Engineer: The target is a bacterial HTH hxlR-type domain-containing protein.

Target sequence: MPETIVQAEVCDDECPIKKTAEVIEGRWTTLVIRELLPGKKRFSEIQRALTGISPKVLTVRLRLLERRQLVTRTVFATVPPMTEYELTPLGRRLETVLEAMAEFGRQLPSDVGH

Starting binder: SEVEEFKKKVKKQVKKTAEYVFKNDQDVEYYLDMLKGVFEMYINKLDLPEEEKKKLLKERMKYAEEMFEKYEKLKNQ

The two are predicted to dock like this:
Amino acid sequence: MPETIVQAEVCDDECPIKKTAEVIEGRWTTLVIRELLPGKKRFSEIQRALTGISPKVLTVRLRLLERRQLVTRTVFATVPPMTEYELTPLGRRLETVLEAMAEFGRQLPSDVGH
Amino acid sequence: SEVEEFKKKVKKQVKKTAEYVFKNDQDVEYYLDMLKGVFEMYINKLDLPEEEKKKLLKERMKYAEEMFEKYEKLKNQ
Repeated sequence: MPETIVQAEVCDDECPIKKTAEVIEGRWTTLVIRELLPGKKRFSEIQRALTGISPKVLTVRLRLLERRQLVTRTVFATVPPMTEYELTPLGRRLETVLEAMAEFGRQLPSDVGH
Repeated sequence: SEVEEFKKKVKKQVKKTAEYVFKNDQDVEYYLDMLKGVFEMYINKLDLPEEEKKKLLKERMKYAEEMFEKYEKLKNQ
């Protein structure tokens, strides 16, 4: 009997769904993760790919992901300095989550994402 | 000394970064955050206790902020 998949317990702070939702919440966070799936990128490359994101918003999102050990940041002391970001092995596991989100999203009516 | 060499590197890095930021209308907070990362990289190589490293980082970040303010004023003249 597959009893443990589940929804037997109250969703508290250790609830896996809640923990995952907190990682991916916000307009830009999933898009930043998706942009890093092919490999490491400079801050400017991520910003250019995410049309309309401000440097302040991108910085906040990347700091959150770094604090949660989902990306690493490498700083280069060039002039001006530059940063590169790469998904950790844990961060790469979000690919499966993003794929499931996309599959579900394709089934939604066109007017839901407004 | 090792700390004096670090301070020389910081001075050069801050000057050149501030000149770039204000000549090209770049985001001040973004570049100050990147400088913090550069300073952490330099400081971690120093043979100092962690409390001294934290103090040094705070001092150098204050220096960087003051220099950015100076360059901002020069641009606006």

Analyst: All structures and binding outcomes here are computational predictions, and none has been measured.

Engineer: The first round is M34W+V38K, in the binder's second helix. M34 rests against target P81, M82 and T83, and V38 against target V75, A77 and P81. What happens?

Analyst: The pair is predicted to diminish binding sharply, so the starting design remains the parent. No reliable binding arrangement emerges. A bulky indole and a charged lysine may fit this largely nonpolar patch poorly, but their effects can't be separated.

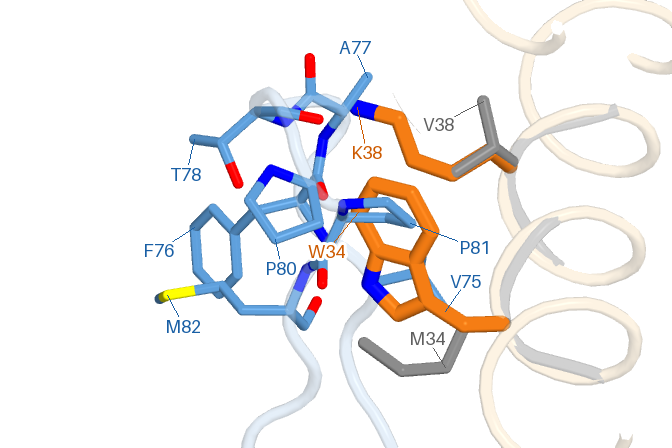
M34W+V38K laid onto the parent's pose, with old side chains gray, new ones orange and target residues, including V75, A77, P81 and M82, blue. Throughout, dashed lines are the polar contacts of just the one model drawn; some don't hold up in repeat predictions, and the text doesn't count them.

Engineer: What about M34L+V38A, at the same two positions around target P81?

Analyst: That is also expected to hurt badly, and the model can't place the binder with confidence. Both new residues are nonpolar, so hydrophobicity alone seems insufficient. Leucine branches where methionine doesn't, and alanine has less reach than valine.

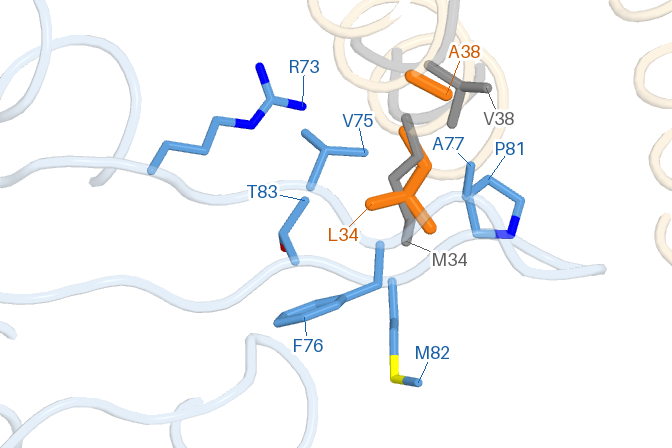
M34L+V38A near target V75, A77, P81, M82 and T83.

Engineer: In the first helix, binder Y20 lies against target P80. How does Y20W fare?

Analyst: Predicted binding is about the same, and the parent stays. Tryptophan still meets target P80, probably because either aromatic side chain offers a flat face to the proline ring.

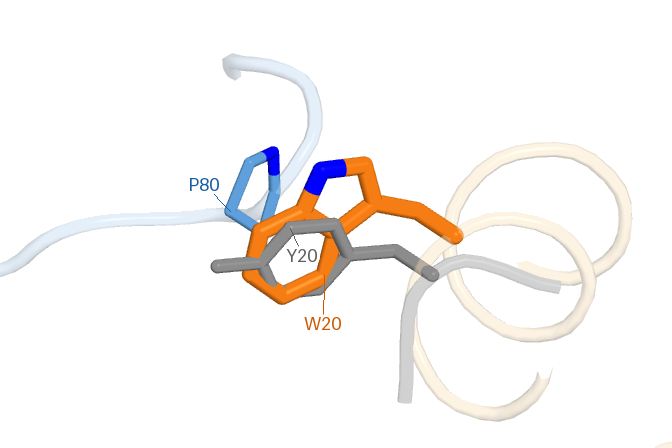
Y20W beside target P80.

Engineer: Next is D27E+D33G. Binder D27, in a loop, touches target P55, while D33, in the second helix, forms salt bridges with target R63 and R73.

Analyst: This combination is expected to hurt and is dropped. Its pose is uncertain. Glycine removes the charge facing the arginines and can loosen a helix, a plausible cause, though D27E may contribute.

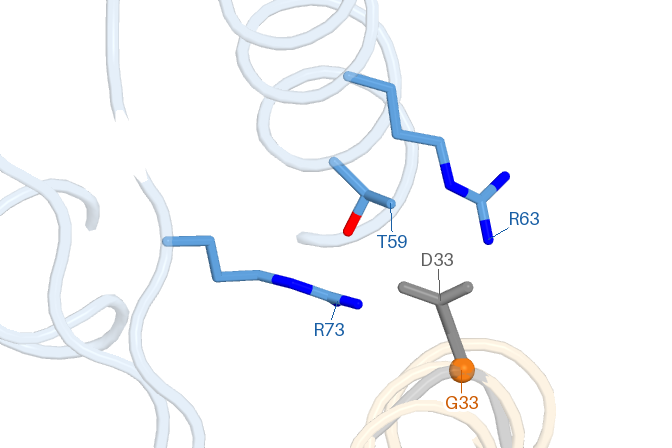
D33G laid onto the parent's pose, near target T59, R63 and R73.

Engineer: And T17I? That first-helix threonine sits against target P81.

Analyst: On its own, it is predicted to diminish binding greatly, leaving no dependable pose. Isoleucine is larger and lacks the hydroxyl, so the site may be tight or may need that polar group.

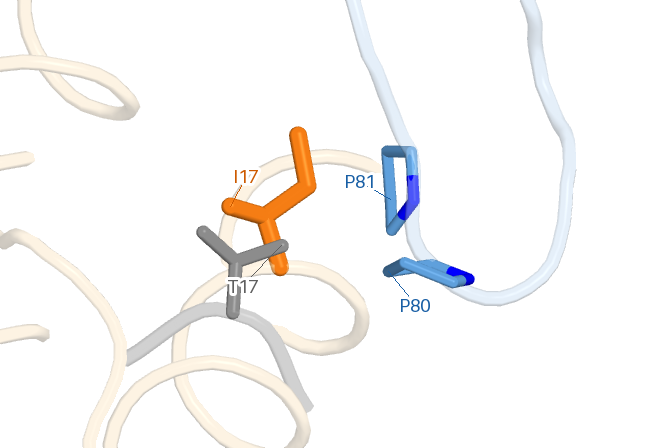
T17I beside target P80 and P81.

Engineer: Y20N+Y42H replaces two binder tyrosines, Y20 on target P80 and second-helix Y42 on target A77. What follows?

Analyst: Together they are expected to hurt, so both tyrosines stay. The binder's placement is unresolved. Losing the aromatic face against target P80 could explain the result, but the histidine may matter too.

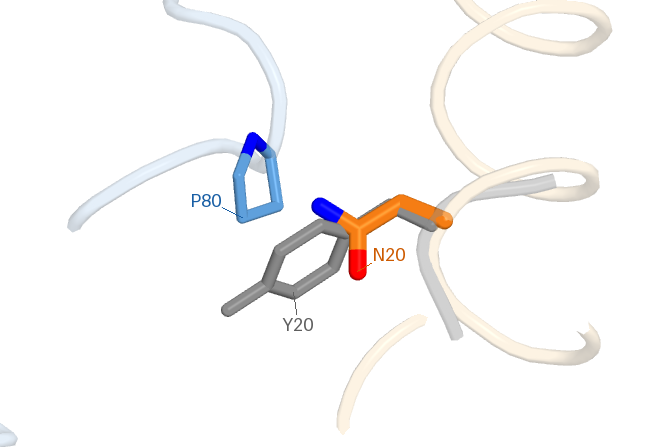
Y20N next to target P80.

Engineer: How about E29K+V38L? Binder E29, in the second helix, forms a salt bridge with target K56, and V38 touches target V75, A77 and P81.

Analyst: The prediction is diminished binding, with no trustworthy pose. Lysine would put like charges together, and leucine may crowd the space valine fills. Either could be responsible.

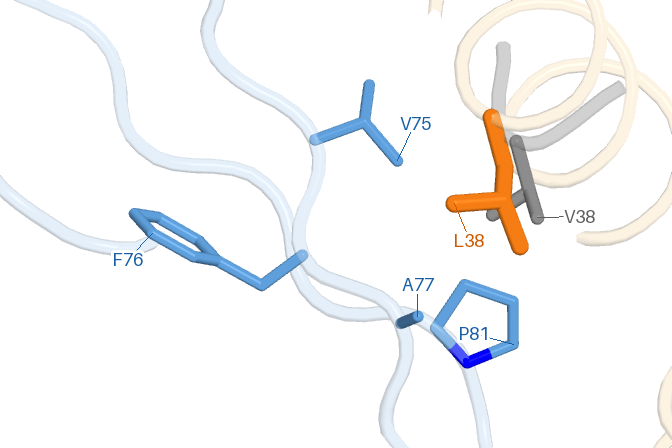
V38L among target V75, F76, A77 and P81.

Engineer: Then comes Y30F+M34F. In the binder's second helix, Y30 leans on target F43, and M34 on target P81, M82 and T83.

Analyst: Those mutations are expected to hurt severely, and the parent is unchanged. Without a clear pose, I can only suggest that a rigid ring fits poorly at binder position 34, or that the lost tyrosine hydroxyl matters.

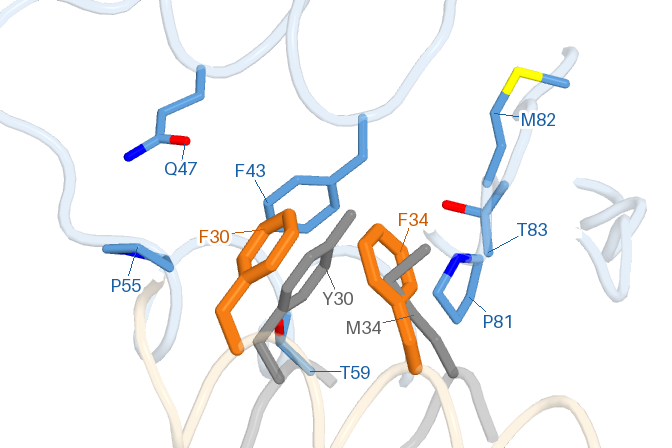
Y30F+M34F with target residues including F43, T59, P81 and T83.

Engineer: What does Q13S+Y31E do? First-helix Q13 hydrogen-bonds to the backbone of target T78, and second-helix Y31 contacts target P80.

Analyst: It is predicted to diminish binding steeply, and no convincing complex appears. Serine may be too short to reach the target's loop, while glutamate puts a charge where a ring meets proline. Neither mutation is isolated.

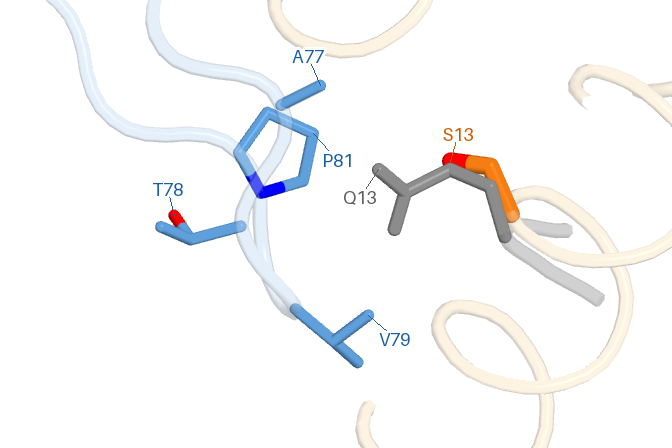
Q13S facing target A77, T78, V79 and P81.

Engineer: D33P changes only the binder aspartate that pairs with target R63 and R73. What is the outcome?

Analyst: Proline there is expected to hurt, and the pose becomes doubtful. Like glycine earlier, it both removes the negative charge and disfavors a helix, so either effect may be at work.

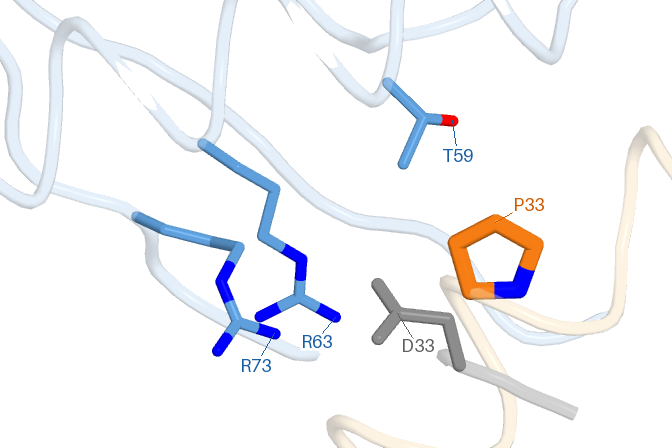
D33P near target T59, R63 and R73.

Engineer: Further along that helix, binder E40 only grazes target R73. What about E40S?

Analyst: Little change in binding is predicted, so it isn't kept. Serine makes no lasting target contact. The salt bridge between binder E29 and target K56 also disappears, suggesting that it contributes little.

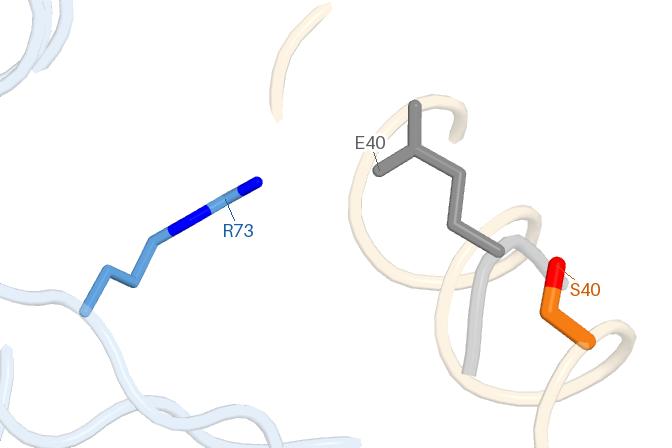
E40S with target R73.

Engineer: Next, Q13E+Y30R alters the binder's hydrogen bond donor to target T78 and its ring against target F43.

Analyst: Expected binding holds roughly level, and the parent stays. Binder E13 loses the hydrogen bond and just brushes target A77 and V79, while binder R30 still reaches target F43. The contact from binder D27 to target P55 goes, as does the salt bridge from binder E29. Apparently neither replaced residue is indispensable, although the mutations could offset each other.

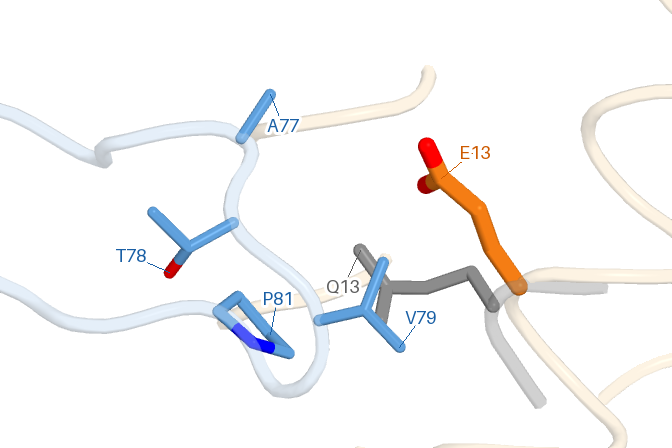
Q13E alongside target A77, T78, V79 and P81.

Engineer: And Y20K+V38R? Binder Y20 covers target P80, and V38 meets target V75, A77 and P81.

Analyst: This round is predicted to diminish binding heavily, with no settled pose. Long, positively charged side chains probably suit these nonpolar contacts poorly, though I can't divide the blame.

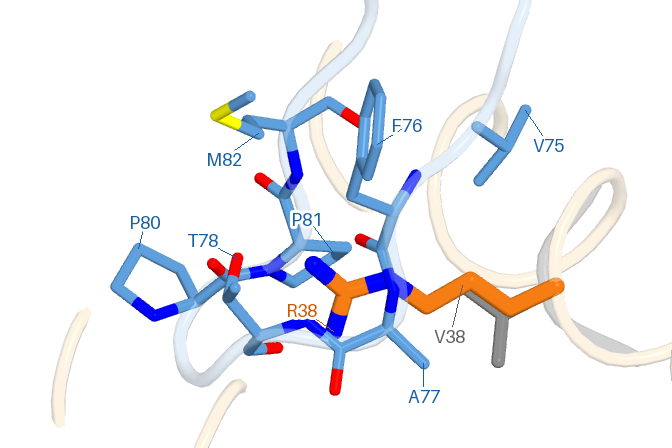
V38R laid onto the parent's pose, near target V75, A77, P80 and P81.

Engineer: What of D27N, at the binder loop position touching target P55?

Analyst: It is expected to be neutral and isn't carried forward. Asparagine has a similar shape and keeps that contact, so the charge seems unnecessary there.

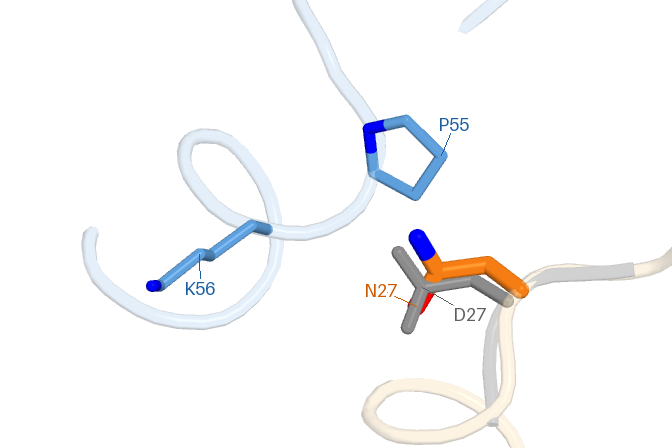
D27N beside target P55 and K56.

Engineer: Binder G37, in the second helix, makes only glancing contact with target R73 and V75. How does G37T do?

Analyst: It is predicted to boost binding, and this variant becomes the parent. Threonine settles against target V75, plausibly filling space that glycine leaves empty. Elsewhere, binder Q13 gains contact with target V79, binder T17 with target P80, and binder Y30 hydrogen-bonds to target T83. Binder E29 loses its salt bridge, and binder Y31 and V38 lose contact with target P80 and V75, respectively. Some benefit may come from that wider adjustment.

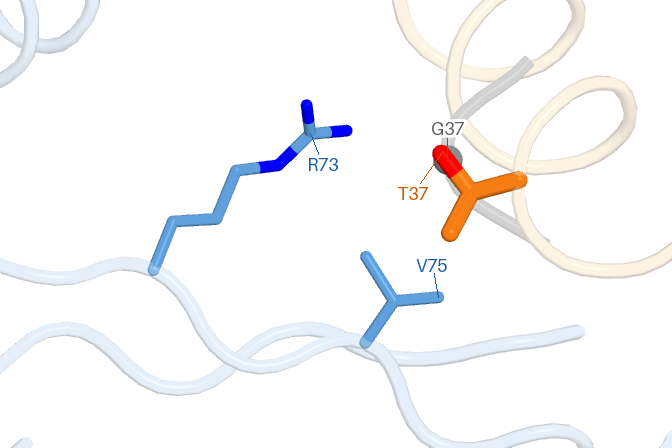
G37T with target R73 and V75.

Engineer: On that parent, consider Y30D+M34T. Binder Y30 now touches target F43 and T59 and hydrogen-bonds to target T83 and Y85. Binder M34 still lies on target P81, M82 and T83.

Analyst: The pair is expected to help greatly, and both mutations join the parent. Binder D30 touches target T59 and forms salt bridges with target R63 and R73. Binder T34 hydrogen-bonds to target R73 and nestles against target V75 and P81. Binder Q26 and D27 gain contacts with target P55 and T59, respectively, while binder D33 gives up its bridge to target R73.

Aspartate likely complements the arginines, while threonine offers a hydroxyl to one of them and a methyl group to the nonpolar patch. Neither mutation can take the credit alone.

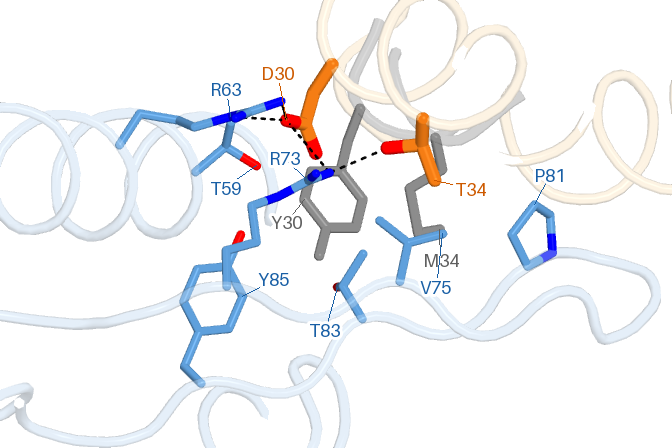
Y30D+M34T among target T59, R63, R73, V75, P81, T83 and Y85.

Engineer: In the first helix, binder K12 rests on target V79. What does K12I bring?

Analyst: Predicted binding hardly moves, so lysine stays. Isoleucine only skims target V79, and its shorter reach may cancel any benefit of being more hydrophobic.

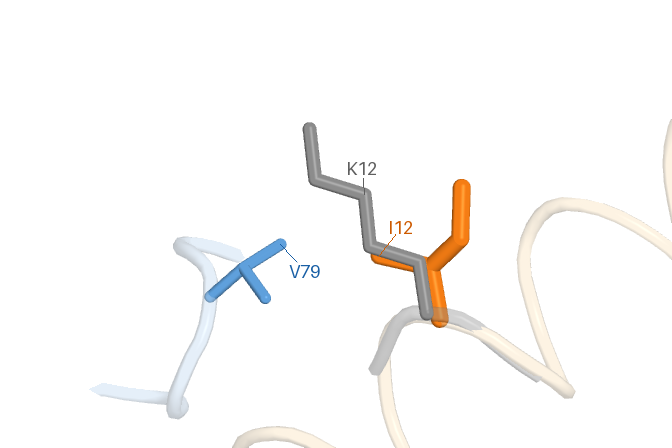
K12I next to target V79.

Engineer: Which design comes out best overall?

Analyst: The one carrying Y30D+M34T+G37T, which is predicted to bind far better than the start and has a confidently modelled interface.

Final binder: SEVEEFKKKVKKQVKKTAEYVFKNDQDVEDYLDTLKTVFEMYINKLDLPEEEKKKLLKERMKYAEEMFEKYEKLKNQ

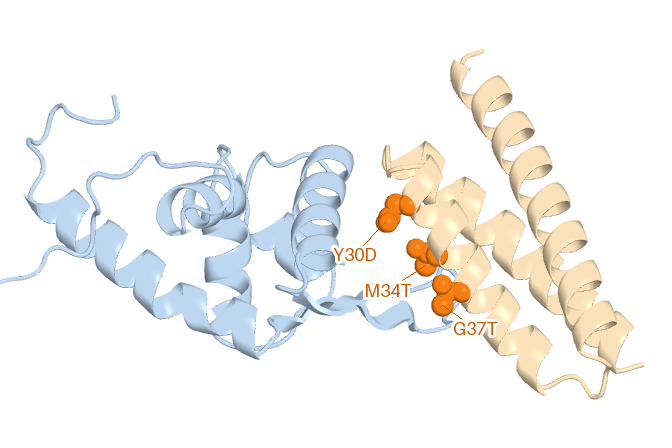
The whole final complex, with the target pale blue, the binder pale orange and side chains that differ from the start as orange spheres.

Engineer: So what does this target want from a binder?

Analyst: The predictions favor a close fit around the target's loop from A77 to P81. In the binder's first helix, K12 and K16 lie on target V79, Q13 bonds to the backbone of target T78, and T17 meets both prolines. Threonine is strongly preferred over isoleucine at binder position 17, and either tyrosine or tryptophan serves at 20.

In the second helix, they favor acidic residues at 30 and 33, facing the target's R63 and R73 patch, followed by compact branched residues: threonine at 34 and 37 and valine at 38, together covering target V75, A77 and P81. The evidence for 30, 34 and 38 comes only from paired mutations.

They disfavor glycine or proline at binder position 33, large rings at 34, replacing the valine at 38, and trading the rings at 20 or 31 for charged or small polar side chains. Apart from proline, those warnings also rest on paired mutations.